Client: The target is a RusA family crossover junction endodeoxyribonuclease from Gammaproteobacteria: RHYISSKGTNYRKQVTDYIKQHNLDVKTTSRIKIVITANPPDKRQRDLDNLPKAVFDSLTHAEFWGDDSQIDDMRIRRGEKVAHGSLDIMIWELKNDS

The starting nanobody, numbered sequentially like the target, is: QVQLQESGGGLVQAGGSLRLSCTYSGQSSSELERGWFRQAPGKERETVATIFADGGGTQYADAVKGRFTISRDNAKDTVYLEMNSLKPEDTAVYYCASGLSFPGITLYFNWGQGTQVTVSS

A model of the two together, with the target as the first chain:
Amino acid sequence: RHYISSKGTNYRKQVTDYIKQHNLDVKTTSRIKIVITANPPDKRQRDLDNLPKAVFDSLTHAEFWGDDSQIDDMRIRRGEKVAHGSLDIMIWELKNDS
Amino acid sequence: QVQLQESGGGLVQAGGSLRLSCTYSGQSSSELERGWFRQAPGKERETVATIFADGGGTQYADAVKGRFTISRDNAKDTVYLEMNSLKPEDTAVYYCASGLSFPGITLYFNWGQGTQVTVSS
Repeated sequence: RHYISSKGTNYRKQVTDYIKQHNLDVKTTSRIKIVITANPPDKRQRDLDNLPKAVFDSLTHAEFWGDDSQIDDMRIRRGEKVAHGSLDIMIWELKNDS
Repeated sequence: QVQLQESGGGLVQAGGSLRLSCTYSGQSSSELERGWFRQAPGKERETVATIFADGGGTQYADAVKGRFTISRDNAKDTVYLEMNSLKPEDTAVYYCASGLSFPGITLYFNWGQGTQVTVSS
């Protein structure tokens, strides 16, 4: 599994450092579509709408985007069970003629 | 500016094979997550196959497992999708993407323009 280490880490700091390391702190102003597949760690029913908040806050702090108000289209769906859980996130900028 | 460029799409008979390629034109792609996604008319874009930067392996959608193989060549900054035993339901625009992983999250944010794959019966 290729995570940035989760042991003993401040999640926001890890996201920020990695965003800056890859020069992604561009603070885009584009309108955004997001599709999230939430892969729970077990089959217990879980509330999907709580899952993205920490991620979105971290992306805003890292200056990947201005904030989550740039999202015009967002979908969340439940995926398959995986160890420790995961979110697979597709993000793209919305364009008029694409 | 980073761009992804897909190639290898086309029209193929059911049961046939295609190999898609996607070249990353930025600096280096070796630390990036890579993947192939597809979108059929009237449907949402869905994951087809992903390959992790750190040797953490590959993942495949159930519908393509055993038929498709994702691989990467970091020296060429290219990711491949070998598609075998193609079915008409594999017809879609195929997109490659690159992204980053964080604890519990894989984020795909750079996308190619897409390449059409059409499988006729």

Consultant: All structures and binding outcomes here are computed predictions, not measurements.

Client: The first candidate is F52H/D54S/G104N. In the nanobody's CDR2, F52 has no stable contact and D54 hydrogen-bonds to target H2; in CDR3, G104 pairs with target L87's backbone. Do these changes impair predicted binding?

Consultant: No, predicted binding is intact, and the starting design stays. S54 loses target H2, suggesting that bond is dispensable. N104 keeps the pairing and touches target G85.

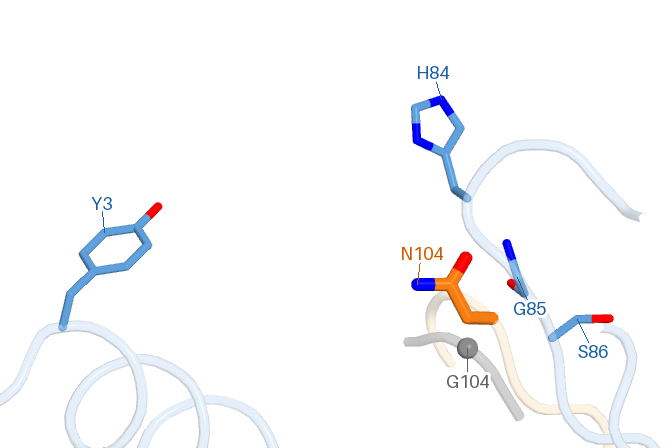
G104N near target Y3, H84, G85 and S86, with old side chains gray, new ones orange and target residues blue. The close-ups each come from a single predicted structure, whose polar contacts are dashed; the text follows the consensus of the predictions, so the two can differ.

Client: Would G104N/L107D outcompete the starting design? L107, also in CDR3, rests against target I89 and I91.

Consultant: No, it would plausibly lose badly, as no reliable complex is predicted. Since N104 was tolerated before, the likelier cause is a charge placed against two hydrophobic side chains.

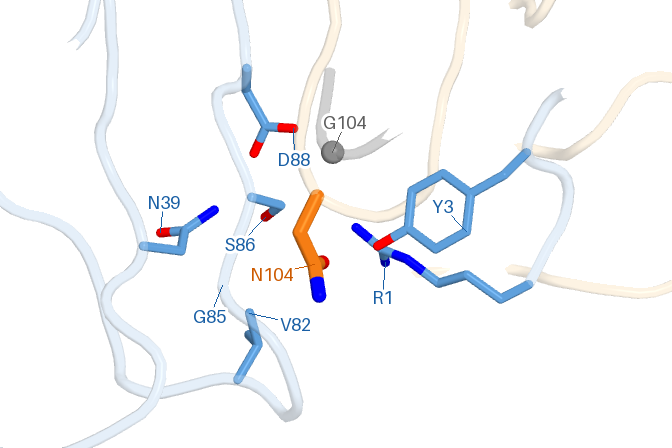
G104N, overlaid on the earlier pose, near target G85, S86 and D88.

Client: Next is A53K/L100F/I105F. A53 has no stable contact, L100 touches target Y18 and H22, and I105 touches target Y11, V55, L87 and I89. I claim it is predicted to bind better. Agree?

Consultant: Agree, it is predicted to bind better and becomes the best design so far. F100 adds target L24, F105 keeps the same partners, and K53 makes no lasting contact. Larger rings may fill these hydrophobic patches better, though no change is isolated.

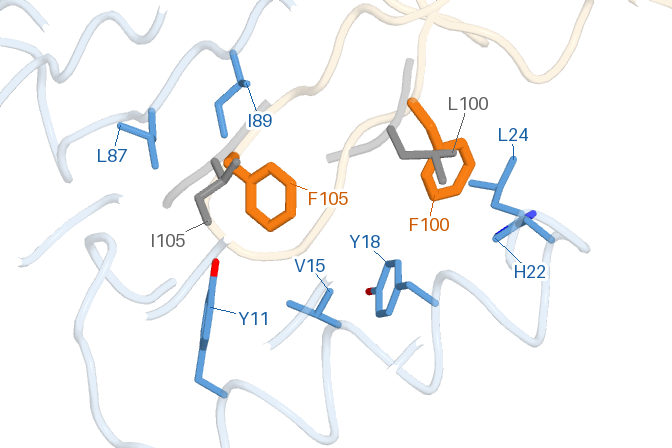
L100F and I105F among target Y11, Y18, H22, L24, L87 and I89.

Client: Does F100I/F102L/L107I impair predicted binding? F100 touches target Y18, H22 and L24; F102 touches target V15, Y18 and I19; L107 touches target F64, I89 and I91.

Consultant: No, predicted binding is about level, and it is not kept. I100 retains only target H22 and L102 loses target I19, while I107 adds target L59. Staying hydrophobic may be enough here.

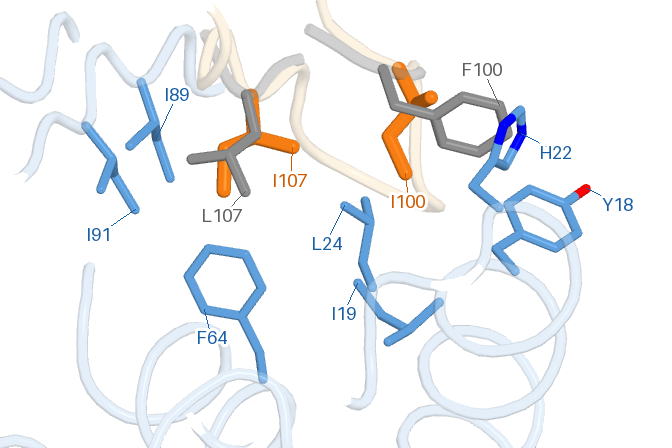
F100I and L107I near target H22, F64, I89 and I91.

Client: Would F100W/F105L/Y108G outcompete the best design so far? Both phenylalanines occupy those hydrophobic patches, and Y108 pairs with the backbone of target I89 and I91.

Consultant: No, it would plausibly lose heavily, with no dependable pose predicted. Glycine may loosen the paired strand, or tryptophan may crowd its site.

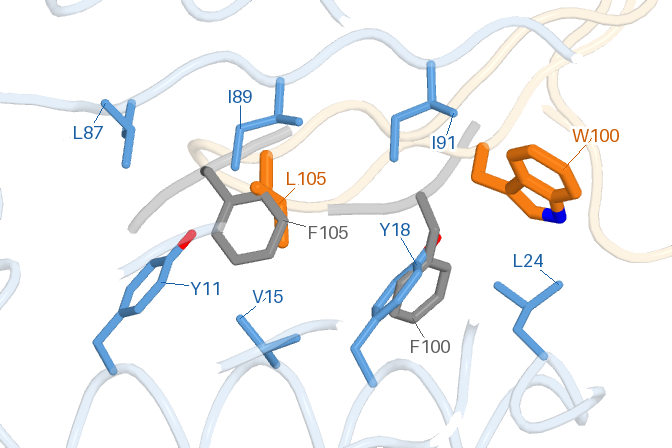
F100W and F105L near target Y11, Y18, L24 and I89.

Client: I claim E33P/S101P is a better binder in the predictions. E33, in CDR1, has no stable contact, and S101 grazes target Y18. Agree?

Consultant: Disagree; it is predicted to be about equal and is not kept. P101 settles against target Y18 and P33 stays unengaged, so both sites seem to tolerate proline.

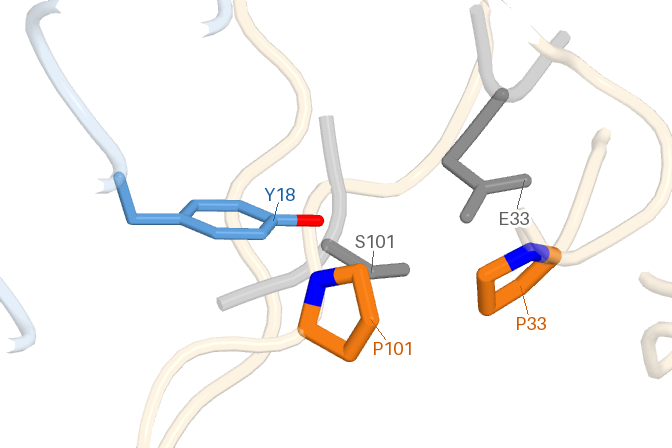
E33P and S101P, with target Y18.

Client: Does S101I/Y108F impair predicted binding? S101 skims target Y18, and Y108 pairs with target I89 and I91.

Consultant: No, predicted binding holds, without displacing the best design so far. The pose shifts and I101 has no lasting contact, but F108 keeps the pairing. The tyrosine hydroxyl appears optional here.

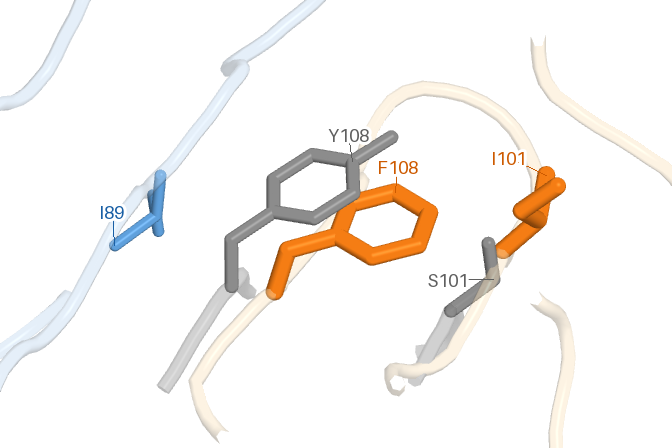
S101I and Y108F, with target I89.

Client: Would F52G/F109I outcompete the best design so far? F52 has no stable contact, while F109 lies against target L24 and F64.

Consultant: Yes, plausibly it would, and both changes carry forward. G52 is unengaged and I109 only brushes target L24, F64 and I91, so the contacts don't explain the predicted gain.

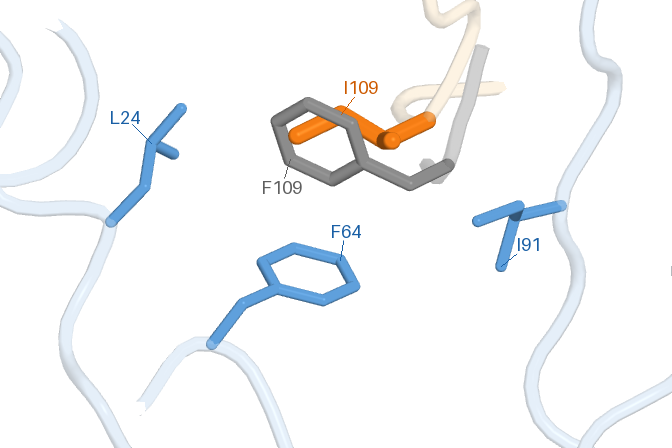
F109I beside target L24, F64 and I91.

Client: I claim F102G/F105L improves predicted binding. F102 covers target V15, Y18 and I19, and F105 touches target Y11, V15, V55, L87 and I89. Agree?

Consultant: Disagree; predicted binding is about equal, so it is set aside. G102 just grazes target Q14, and L105 keeps target Y11 and I89. The pose shifts, bringing the nanobody's L32 onto target Y18 and H22, which may compensate.

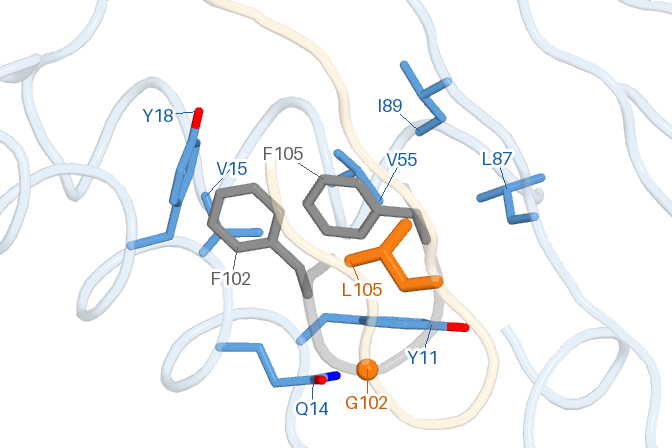
F102G and F105L near target Y11, Q14, Y18 and I89.

Client: Does S101T/Y108T impair predicted binding? Again, S101 grazes target Y18 and Y108 pairs with the target strand.

Consultant: Yes, predicted binding is severely impaired. T108 still pairs, but T101 is unengaged, the pose moves and F100 loses target H22. Backbone bonds alone seem insufficient; the ring at 108 may help seat the loop.

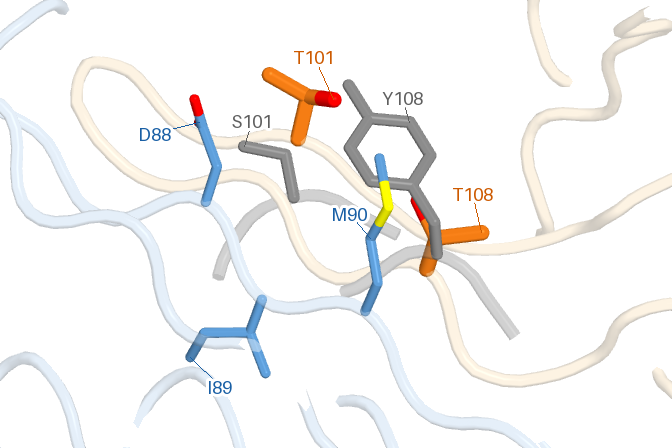
S101T and Y108T near target D88, I89 and M90.

Client: Would T106S/Y108A outcompete the best design so far? T106 pairs with the backbone of target L87 and I89, and Y108 continues to target I91.

Consultant: No, plausibly it would lose. Both pairings persist and S106 hydrogen-bonds to target D88, but in a shifted pose, framework F37 and R45 leave target M90 and W92. Losing the ring at 108 is again a suspect.

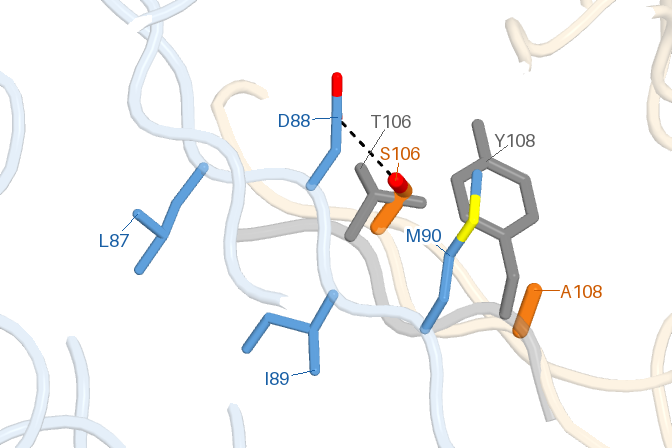
T106S and Y108A along target L87, D88, I89 and M90.

Client: I claim L107P/Y108H is predicted to bind better. L107 touches target F64, I89 and I91, next to Y108's backbone pairing. Agree?

Consultant: Disagree; it is predicted to be far worse, with no credible pose. Proline fits poorly within a strand and probably disrupts the pairing, though histidine may contribute.

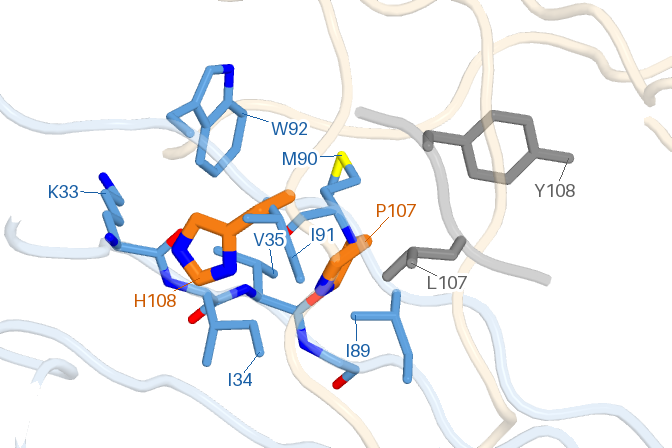
L107P and Y108H, overlaid on the earlier pose, near target I89, M90, I91 and W92.

Client: Does L107F/Y108W, at those same two sites, impair predicted binding?

Consultant: Yes, predicted binding is impaired. F107 trades target F64 for Y11 and V15, and W108 touches target M90, but the pose shifts and F100 loses target H22 and L24. The extra bulk may displace the loop.

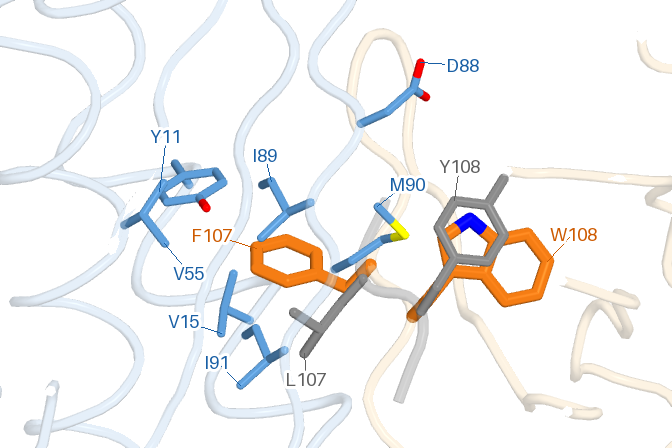
L107F and Y108W near target Y11, V15, I89, M90 and I91.

Client: Would F100L/S101I outcompete the best design so far? F100 spans target Y18, H22 and L24, and S101 brushes target Y18.

Consultant: No, plausibly it would lose. L100 holds only target H22, while I101 skims target Y18. Reduced coverage may matter, though I100 lost the same contacts without penalty in another combination.

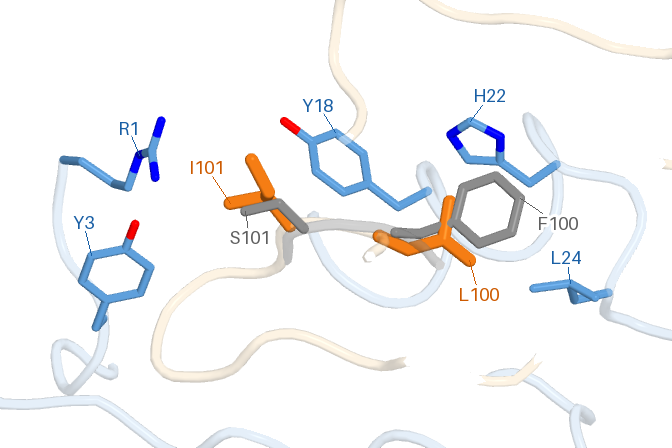
F100L and S101I near target Y18, H22 and L24.

Client: I claim G99I/S101P has stronger predicted binding. G99 has no stable contact, and S101 lightly touches target Y18. Agree?

Consultant: Agree, predicted binding improves, making this the best design so far. I99 is unengaged, but P101's backbone hydrogen-bonds to target Y18. In the shifted pose, Y108 bonds to target D88 and framework E44 switches its salt bridge from target K33 to R75. The pair may stiffen CDR3 usefully, although S101P brought no gain alongside E33P.

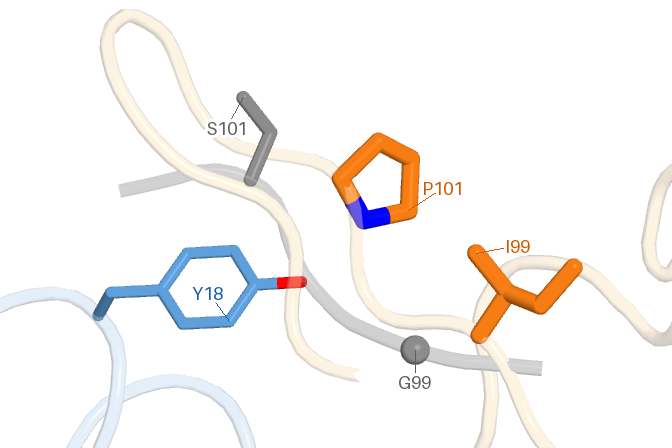
G99I and S101P, with target Y18.

Client: Does P103V/I109Q impair predicted binding? P103 grazes target Q14, and I109 grazes target L24 and I91.

Consultant: Yes, predicted binding drops sharply. V103 makes only glancing contacts, Q109 meets target F64, and both L32 and F100 lose target H22. A looser loop or a polar group in hydrophobic surroundings could be responsible.

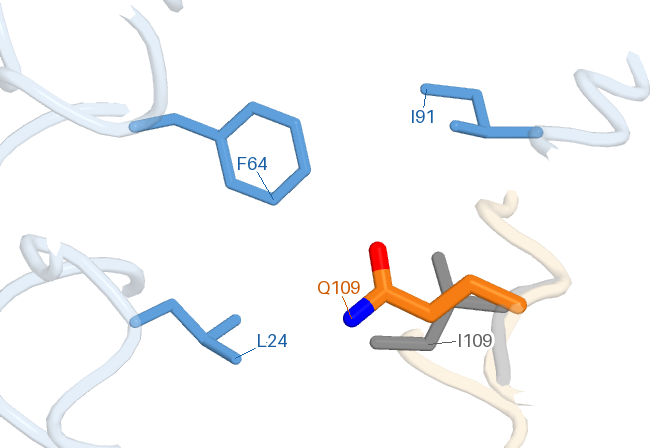
I109Q near target L24, F64 and I91.

Client: Would F100V/F105Y outcompete the best design so far? F100 touches target Y18, H22 and L24, with a backbone bond to Y18; F105 touches target V15, L87 and I89.

Consultant: Plausibly not; they look evenly matched, so it is not kept. V100 loses that bond and target H22, while Y105 trades target V15 for Y11 and V55. Gains and losses may cancel.

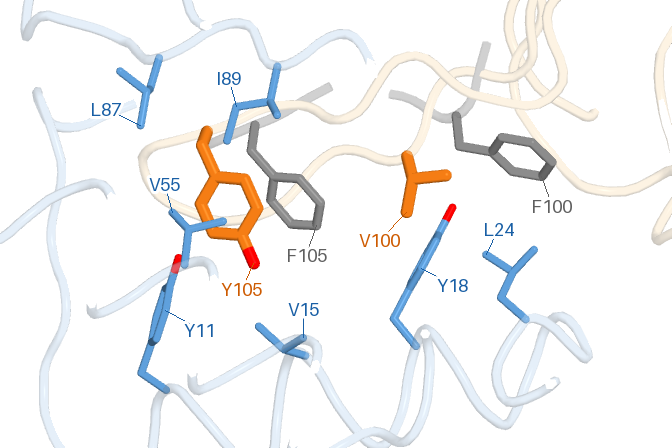
F100V and F105Y among target Y11, Y18, L24, V55, L87 and I89.

Client: I claim F102I/T106Y/Y108W is predicted to bind better. F102 touches target Q14 and Y18. T106 and Y108 pair with the target strand, and Y108's side chain meets target D88 and M90. Agree?

Consultant: Disagree; it is predicted to bind far worse. I102 touches target V15 and Y18, Y106 meets target S86, and W108 loses target D88 as the pose shifts. Two enlarged side chains may crowd one face of the strand.

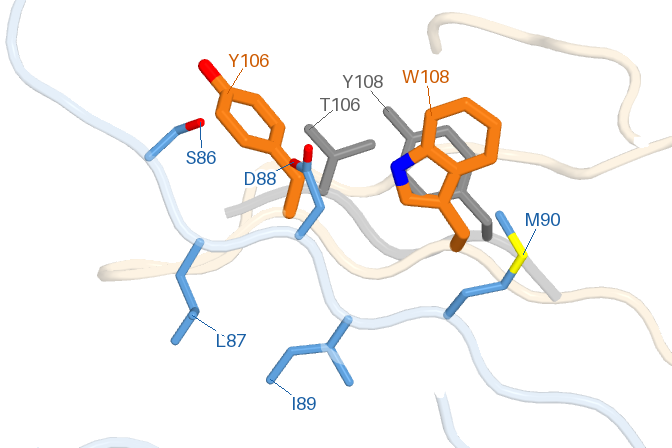
T106Y and Y108W along target S86, L87, D88, I89 and M90.

Client: Which design is best overall?

Consultant: The one carrying F52G/A53K/G99I/L100F/S101P/I105F/F109I, predicted to bind far better than the start, with a confidently modelled interface: QVQLQESGGGLVQAGGSLRLSCTYSGQSSSELERGWFRQAPGKERETVATIGKDGGGTQYADAVKGRFTISRDNAKDTVYLEMNSLKPEDTAVYYCASIFPFPGFTLYINWGQGTQVTVSS

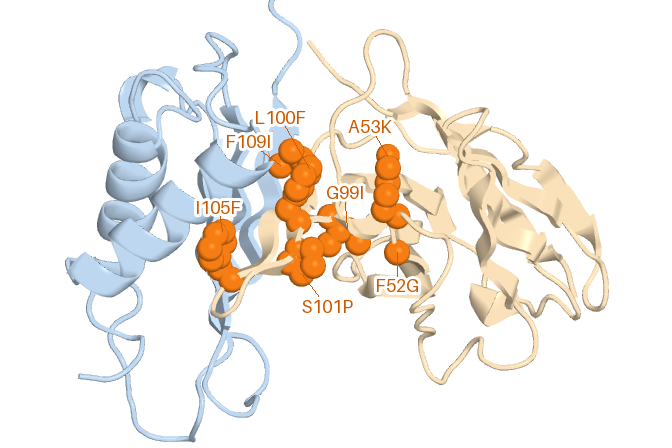
The final complex, with the target pale blue, the nanobody pale orange and changed side chains as orange spheres.

Client: What does this target want from a binder?

Consultant: The predictions favor a CDR3 that pairs through G104, T106 and Y108 with the target strand at L87, I89 and I91. Along it, they favor a hydrophobic residue at 105, leucine or isoleucine at 107, and tyrosine or phenylalanine at 108. Every candidate with another residue at 108 fares worse, though always alongside other changes.

The target helix around Y18 and H22 suits hydrophobic cover from the nanobody's L32, F100 and F102, with some freedom in size, in a loop carrying I99, P101 and P103. From the framework, W111 covers target M90 and W92, and E44 offers an acid to target R75.

The predictions argue against charge or proline at 107, extra bulk across 106 to 108 and, more tentatively, a polar residue at 109.